# Reading the interface between a minibinder and IalB

The surface this binder covers is mostly a set of beta strands and their neighboring loops, where aromatic side chains lie among charged and polar ones. It belongs to invasion associated locus B (IalB) protein from Alphaproteobacteria, and the sequence shown may be a single domain. The binder has 69 residues in three helices, the first of which makes most of the contacts.

Target sequence: MRERFVTYFRLSSVHAKCTLFAWILLAGGFAMAGDAEAQTEFSKSGAWKAYTYSEGGKLTCYMYSQPTKKEGNYKKRGDPHAMVTRRRGSKVVEEVSITSGYPYKDKTPIKVKIDGRGFKFGIVQEEHVWADDAAEDKKIVKAMIRGNKLTVRGTSRKDTYSLDSYSLKGFSKTHKAIVKACP

Starting binder: MMTPREKRFQRAIVYGLSVRLSDNEKATPEQREFLLSLIELAKKAPPEKISAYYQIAEAVLEQIDRENQ

This is the structural model for those sequences.
């Protein structure tokens, strides 16, 4: 499906030969009656950018960074990044998420360190990982506020590895911005 | 009825793709509209379909990068 879709999409995007393209647009296009892009960048400091996301009158904020250094023996992967998401429910929830861009090997710990101090990221779904609970999220955010470097070592299902290094320069200022925007 | 794990995965996909689309200055209006529709589908999808929408979006983003080399 992907190869054939990419081929037809490329041809369809240039000209209005749209039998297959119209079929895909029918699935998506009717759902897009209005502009659904709700995300806005509102702060940037150092290696970190902050965004607001508005949907149905609910405001969410998140901050995002990509590795400044990528090491490992992986061959192909998606976009590696780290995020901190701030959501309001009955109380404010902050959540750290990380992806190395590939499905992780089962029962193999992902090693997350801030300035050499290890943190537990035991919740795994496909190519994404999270801290074990909200208490661990809080500890991680505090360490990132004071830290200089975040490293993430992951192992793929094909037994390749990645070691991604993130700068924490600007994390504290960017985090203050999302706290102010999403109290 | 999504579990908390499935909801956080959905959020990570939606927010991550939203950043990539927002930061992509090379996408044509048609490609941008299509990527927006995939993000909307992922926001409402049952858990078993979220990965498929993500994979299609990743393929489109790769094609945009290749076409603008």
């Amino acid at each position: 499906m992907r190869e054939r879709f990419v081929t037809y999409f490329r041809l369809s995007s240039v000209h209005a030969k749209c039998t297959l393209f119209a079929w895909i647009l029918l699935a998506g296009g009717f759902a897009m009656a209005g502009d659904a892009e709700a995300q806005t960048e509102f702060s940037k400091s150092g290696a970190w950018k902050a965004y607001t996301y508005s949907e149905g009158g609910k405001l969410t904020c998140y901050m995002y960074s990509q590795p400044t250094k990528k090491e490992g023996n992986y061959k192909k992967r998606g976009d590696p990044h780290a995020m901190v998401t701030r959501r309001r429910g009955s109380k404010v929830v902050e959540e750290v998420s990380i992806t190395s861009g590939y499905p992780y090997k089962d029962k193999t710990p992902i090693k997350v360190k801030i300035d050499g101090r290890g943190f537990k990221f035991g919740i795994v779904q496909e190519e994404h990982v999270w801290a074990d609970d909200a208490a661990e999220d809080k500890k991680i955010v505090k360490a990132m506020i004071r830290g200089n470097k975040l490293t993430v070592r992951g192992t793929s299902r094909k037994d390749t590895y990645s070691l991604d290094s993130y700068s924490l320069k600007g994390f504290s200022k960017t985090h203050k911005a999302i706290v102010k925007a999403c109290p | 009825m999504m579990t908390p794990r499935e909801k956080r995965f959905q959020r990570a996909i939606v927010y991550g793709l939203s950043v990539r689309l927002s930061d992509n200055e090379k996408a044509t209006p048609e490609q941008r509209e299509f990527l927006l529709s995939l993000i909307e589908l992922a926001k409402k999808a049952p858990p078993e379909k979220i990965s498929a929408y993500y994979q299609i979006a990743e393929a489109v983003l790769e094609q945009i990068d290749r076409e603008n080399q």

Every structure and effect described here is computed, and none is measured. Each variant carries one new mutation in the binder and is compared with the incumbent, the best design up to that point.

## 1. Alanine 12 to glutamine

Is alanine 12 to glutamine worth making?

Result: Probably not; binding is predicted to fall. Ala12, in the first helix, rests against the target's His128. Glutamine hydrogen bonds to His128 and Ser97 and reaches Trp130, but the binder moves. Its Glu62 gains a salt bridge to the target's Lys76, while its Ser18 loses side-chain packing with the target's Gln39. The longer side chain may disturb the fit by more than its new bonds repay.

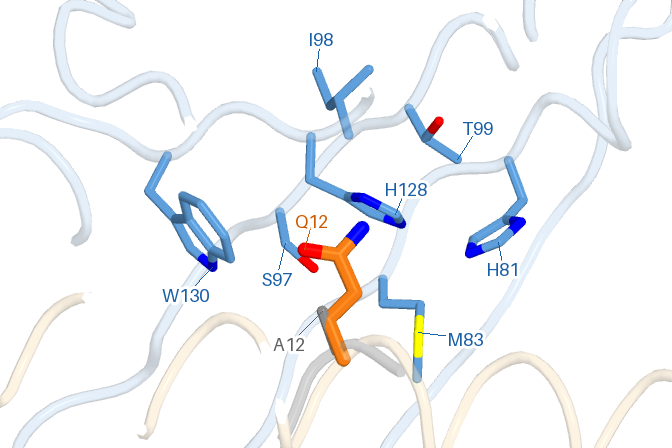
Alanine 12 to glutamine near the target's Ser97, His128 and Trp130, with the old side chain gray, the new one orange and target residues blue. Here and below, any dashes link polar atoms that lie close in one sampled model; some don't hold up in repeat predictions, and the text doesn't count them.

## 2. Valine 19 to glutamate

Which tag fits the prediction for valine 19 to glutamate: better, worse or tie?

Result: Worse, by a wide margin. Val19 nestles among the target's Tyr51, Tyr62 and Tyr64, and its backbone hydrogen bonds to Gln39. With glutamate, the binder cannot be placed reliably. A charged group probably pays too much to give up its water among these aromatic rings.

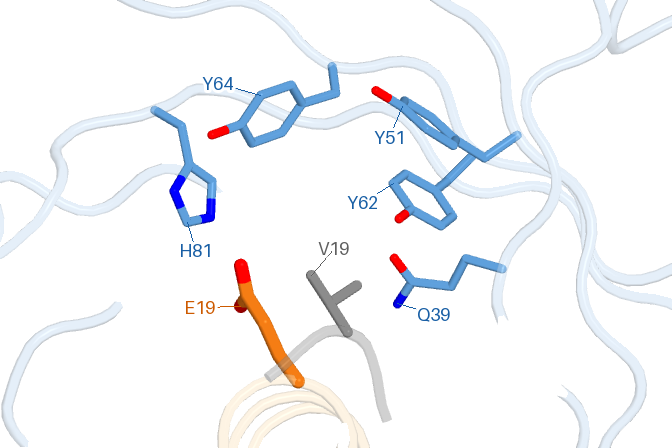
Valine 19 to glutamate with the target's Gln39, Tyr51, Tyr62 and Tyr64.

## 3. Leucine 36 to methionine

In which predicted bin does leucine 36 to methionine belong: stronger binder, weaker binder or no change?

Result: No change. Leu36, in the second helix, leans on the target's Glu37. Methionine keeps that contact although the binder repositions, so the two nonpolar side chains appear interchangeable here. The starting design remains the incumbent.

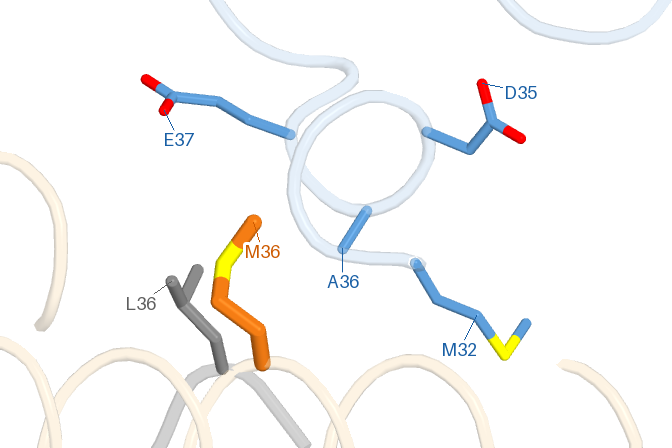
Leucine 36 to methionine near the target's Met32 and Glu37.

## 4. Arginine 20 to asparagine

Might the arginine 20 to asparagine variant be expected to bind more poorly?

Result: Yes, much poorer binding is expected. Arg20, in the first helix, lies against Asp79 in a target loop, and asparagine leaves the complex without a dependable arrangement. Asparagine is a poor helix former, which could contribute, but the modest contact at stake does not explain so large a drop.

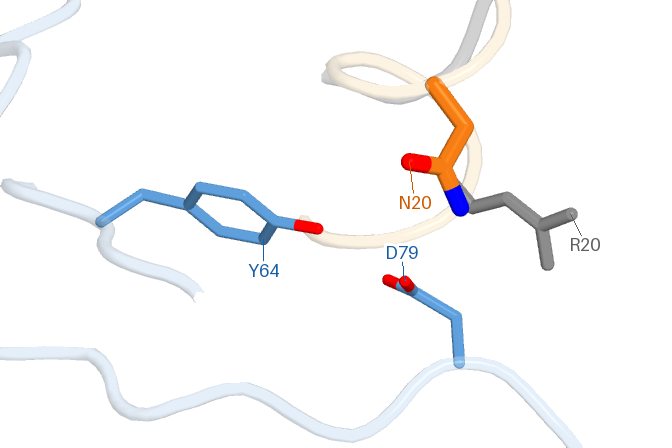
Arginine 20 to asparagine beside the target's Tyr64 and Asp79.

## 5. Isoleucine 13 to valine

Would you expect isoleucine 13 to valine to loosen the binder's hold?

Result: No, it is predicted to tighten it. Ile13 only grazes the target's Glu127 and His128, and valine, one carbon smaller, grazes just His128. The binder settles differently, and its Arg5 loses a hydrogen bond to the backbone of the target's Val124. Trimming the side chain may ease the first helix into place, though the contacts do not account for the gain. The Val13 variant becomes the incumbent.

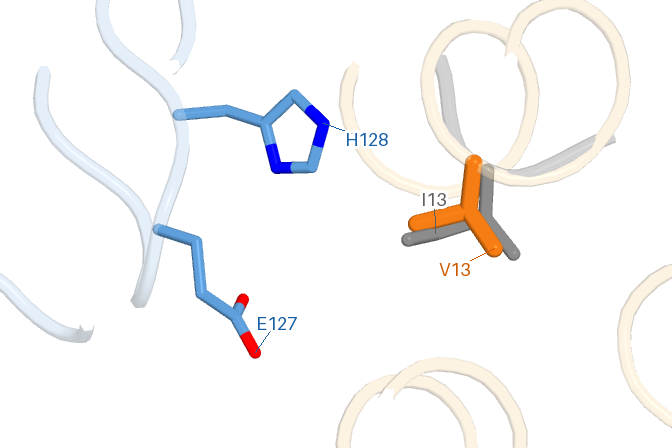
Isoleucine 13 to valine beside the target's Glu127 and His128.

## 6. Aspartate 23 to arginine

Would aspartate 23 to arginine be a worthwhile mutation?

Result: Probably not; binding is predicted to fall sharply. Asp23 forms a salt bridge with the target's Lys49 and a hydrogen bond with Tyr51, despite the nearby negative charge of Glu41. Arginine loses both bonds and brings a positive charge next to Lys49, which likely outweighs its new hydrogen bond to Gln66. The binder also moves, drawing its Phe9 away from the target's His128.

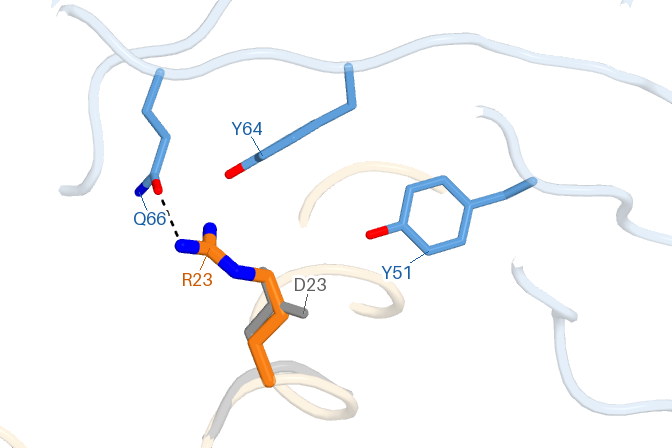
Aspartate 23 to arginine with the target's Tyr51, Tyr64 and Gln66.

## 7. Arginine 11 to tyrosine

Does arginine 11 to tyrosine earn a predicted tag of better, worse or tie?

Result: Worse. Arg11 lies along the target's Arg87, an awkward pairing of positive charges, but also forms a salt bridge with Glu95. Tyrosine keeps the contact with Arg87 and removes the repulsion, at the price of the salt bridge. The attraction to Glu95 seems to matter more.

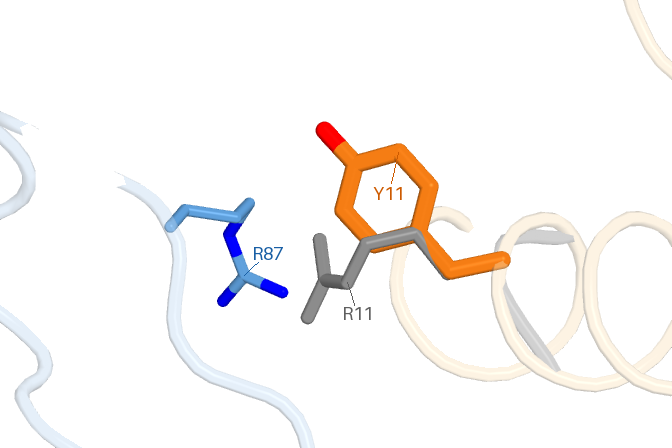
Arginine 11 to tyrosine next to the target's Arg87.

## 8. Phenylalanine 9 to asparagine

How would you sort phenylalanine 9 to asparagine: stronger binder, weaker binder or no change?

Result: Weaker binder, and the predicted loss is large. The Phe9 ring fits against the target's Gln125, Glu126, His128 and Trp130. With asparagine, no trustworthy binding position emerges. A small polar amide presumably cannot replace the broad nonpolar face of the ring.

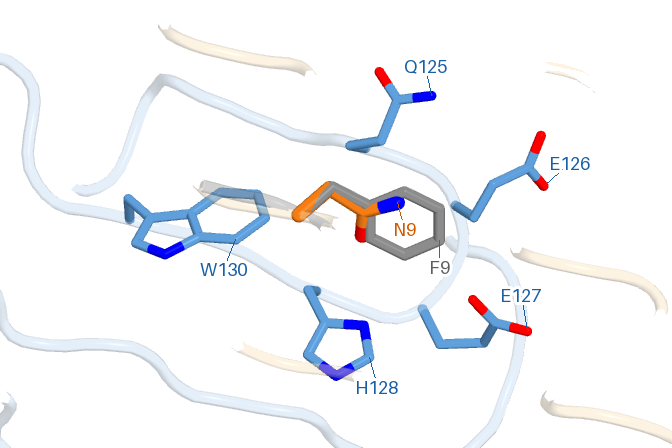
Phenylalanine 9 to asparagine with the target's Gln125, Glu126, His128 and Trp130.

## 9. Arginine 20 to leucine

Should poorer binding be expected from arginine 20 to leucine?

Result: No; predicted binding is similar. In the Val13 incumbent, Arg20 both touches the target's Asp79 and forms a salt bridge with it. Leucine keeps the touch without the charge, which suggests that the salt bridge is dispensable. The incumbent keeps its arginine.

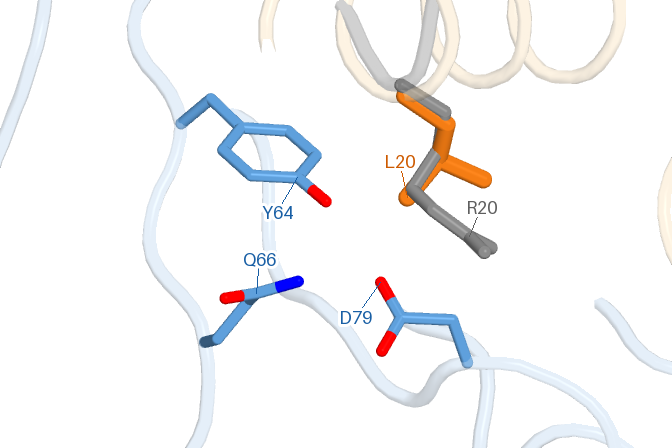
Arginine 20 to leucine near the target's Tyr64, Gln66 and Asp79.

## 10. Phenylalanine 9 to serine

Is phenylalanine 9 to serine likely to loosen the binder's grip?

Result: Yes, the modelled grip loosens greatly. Serine retains contact with the target's Trp130 but gives up Gln125, Glu126 and His128. As the binder rearranges, its Arg5 finds the target's Glu95, Ala131 and Asp133, while its Arg8 leaves Trp130 and its Arg11 leaves Arg87. The ring appears to hold this end of the helix in position.

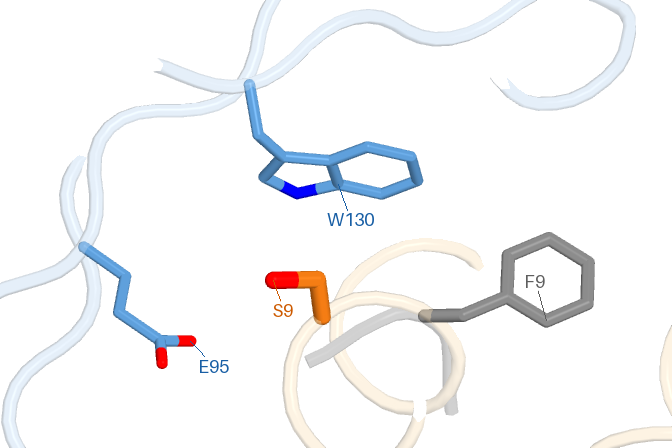
Phenylalanine 9 to serine with the target's Glu95 and Trp130.

## 11. Arginine 20 to serine

Is there anything to gain from arginine 20 to serine?

Result: Not for binding; no change is expected. Serine gives up the salt bridge and only brushes the target's Tyr64 and Asp79. Neither length nor charge seems necessary here. Serine is also small and polar, so those traits alone cannot explain the asparagine result, which comes from the earlier Ile13 design.

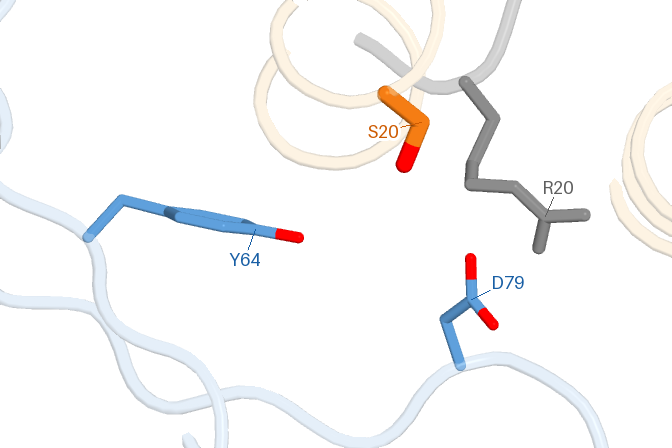
Arginine 20 to serine beside the target's Tyr64 and Asp79.

## 12. Phenylalanine 9 to lysine

Better, worse or tie: what is the prediction for phenylalanine 9 to lysine?

Result: Much worse. The binder is displaced, and lysine lies against the target's Ile123, abandoning all of the ring's partners. Since a long side chain fares poorly just as short ones do, this site probably needs a flat, nonpolar surface more than reach.

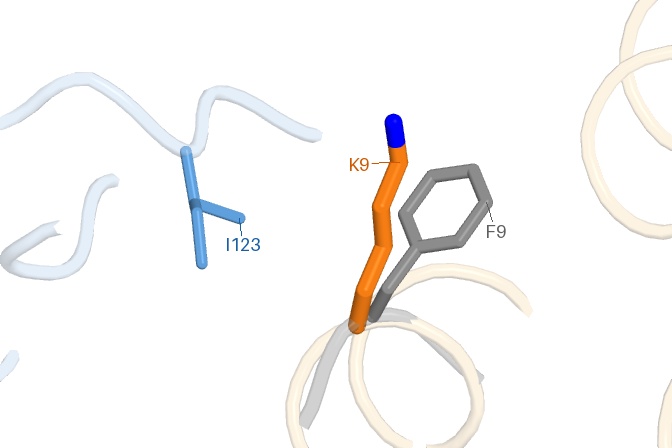
Phenylalanine 9 to lysine next to the target's Ile123.

## 13. Arginine 20 to phenylalanine

Which bin suits arginine 20 to phenylalanine: stronger binder, weaker binder or no change?

Result: Weaker binder, according to the prediction. The ring touches the target's Asp79 and reaches His81, but the salt bridge goes and the binder changes position. Leucine and serine lose that bridge harmlessly, so the rigid bulk of the ring is the likelier cause.

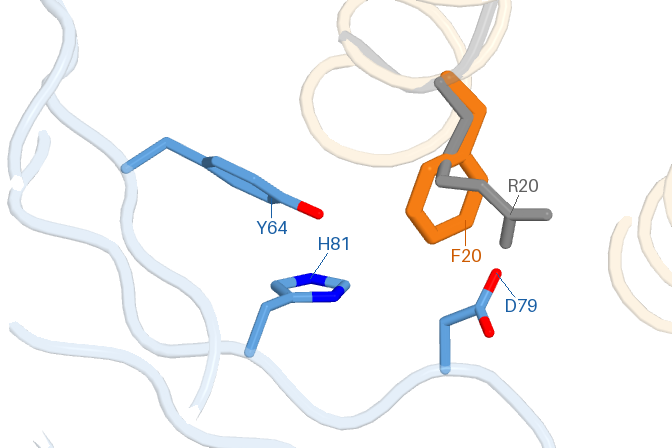
Arginine 20 to phenylalanine with the target's Tyr64, Asp79 and His81.

## 14. Arginine 8 to asparagine

Might arginine 8 to asparagine be expected to weaken binding?

Result: Yes, far poorer binding is expected. Arg8 forms a salt bridge with the target's Glu95 and rests on Trp130. Asparagine still touches both and hydrogen bonds to Glu95, but the binder slides and its Arg11 also loses its bridge to that glutamate. A neutral hydrogen bond seems a poor substitute for these charge pairs.

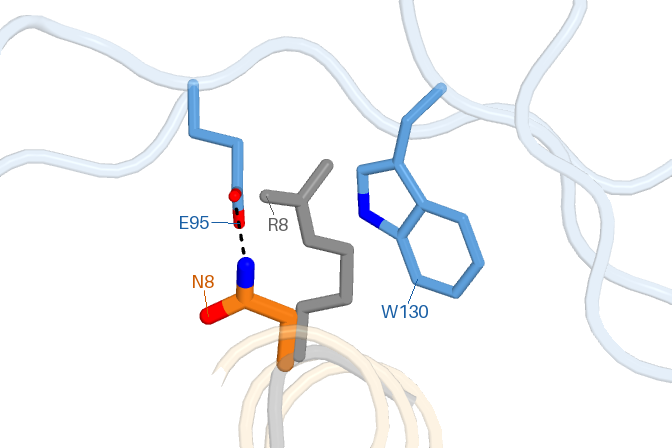
Arginine 8 to asparagine with the target's Glu95 and Trp130.

## 15. Arginine 20 to tyrosine

Would you expect a looser hold with arginine 20 to tyrosine?

Result: Yes, it is predicted to loosen considerably. Tyrosine meets the target's Asp79 without a salt bridge, and the binder moves. New contacts elsewhere, including a hydrogen bond from its Arg5 to the backbone of the target's Val124, do not compensate. Aromatic bulk again looks unwelcome, though the contacts leave unclear why tyrosine costs more than phenylalanine.

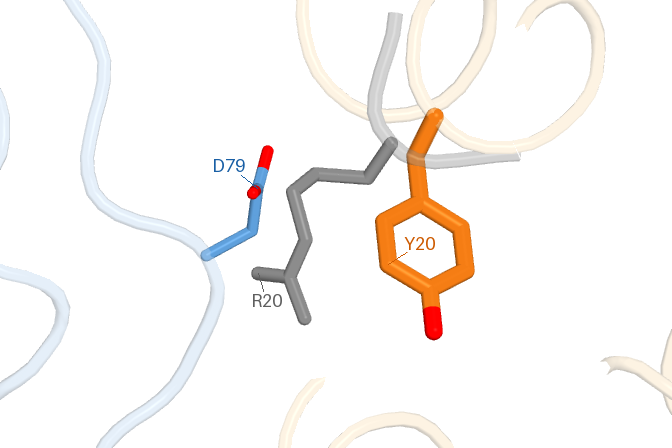
Arginine 20 to tyrosine next to the target's Asp79.

## 16. Serine 18 to leucine

Is serine 18 to leucine worth adopting?

Result: Probably, yes. A gain in binding is predicted. In the incumbent, Ser18 of the first helix makes only glancing contact with the target's Tyr62. Leucine reaches the ring of Tyr53, and its backbone hydrogen bonds to Gln39. The larger nonpolar side chain likely covers aromatic surface that serine leaves unused, and leucine also favors a helix. This variant, with Val13 and Leu18, becomes the incumbent.

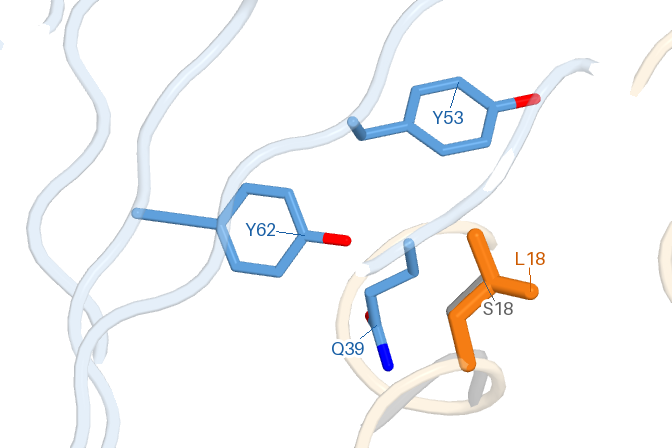
Serine 18 to leucine with the target's Gln39, Tyr53 and Tyr62.

## 17. Leucine 36 to glutamate

How would you tag the prediction for leucine 36 to glutamate: better, worse or tie?

Result: Tie. In this incumbent Leu36 has no consistent partner on the target, and glutamate finds none either. Together with the methionine variant, this suggests that the position contributes little to the interface. Leucine stays.

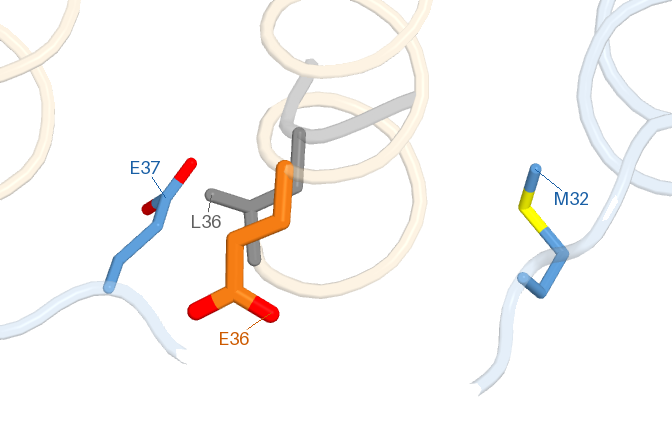
Leucine 36 to glutamate with the target's Met32 and Glu37.

## 18. Leucine 41 to phenylalanine

Where does leucine 41 to phenylalanine sort: stronger binder, weaker binder or no change?

Result: No change is predicted. Neither side chain at this second-helix position keeps a lasting contact with the target, so the ring apparently has nothing to add. The incumbent stands.

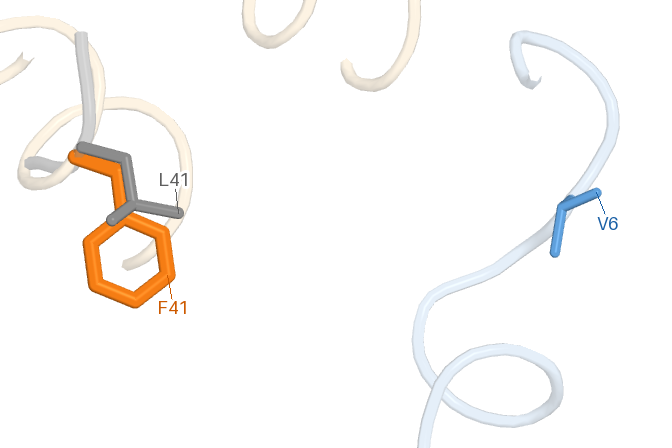
Leucine 41 to phenylalanine with the target's Val6.

## What this target wants from a binder

The best design carries isoleucine 13 to valine and serine 18 to leucine. It is predicted to bind far better than the starting design, with a confidently modelled interface.

Final binder: MMTPREKRFQRAVVYGLLVRLSDNEKATPEQREFLLSLIELAKKAPPEKISAYYQIAEAVLEQIDRENQ

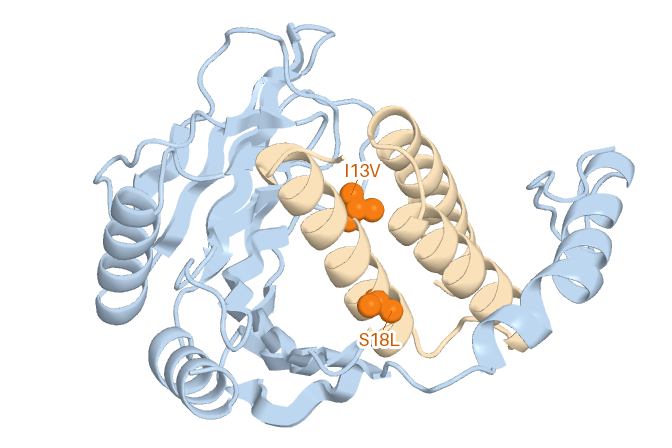
The final complex, with the target pale blue, the binder pale orange and the side chains that differ from the start as orange spheres.

The predictions favor a first helix that matches the target's aromatic patches with nonpolar side chains. The binder's Phe9 supplies a ring beside the target's His128 and Trp130, its Val19 fits among Tyr51, Tyr62 and Tyr64, and its Leu18 covers Tyr53. Nearby, smaller residues do better, with alanine preferred to glutamine at position 12 and valine to isoleucine at 13.

They also favor specific charges: arginines at binder positions 8 and 11 for the target's Glu95, and aspartate at 23 for its Lys49 and Tyr51. The binder's Tyr15 and Lys43 also engage the strands around the target's Tyr53, but no variant tests them.

Binder position 20 accepts arginine, leucine or serine, while 36 and 41 are indifferent to the mutations tried. The changes the predictions warn against are polar or charged replacements at 9 and 19, aromatic rings or asparagine at 20, and removing or reversing the charges at 8, 11 and 23.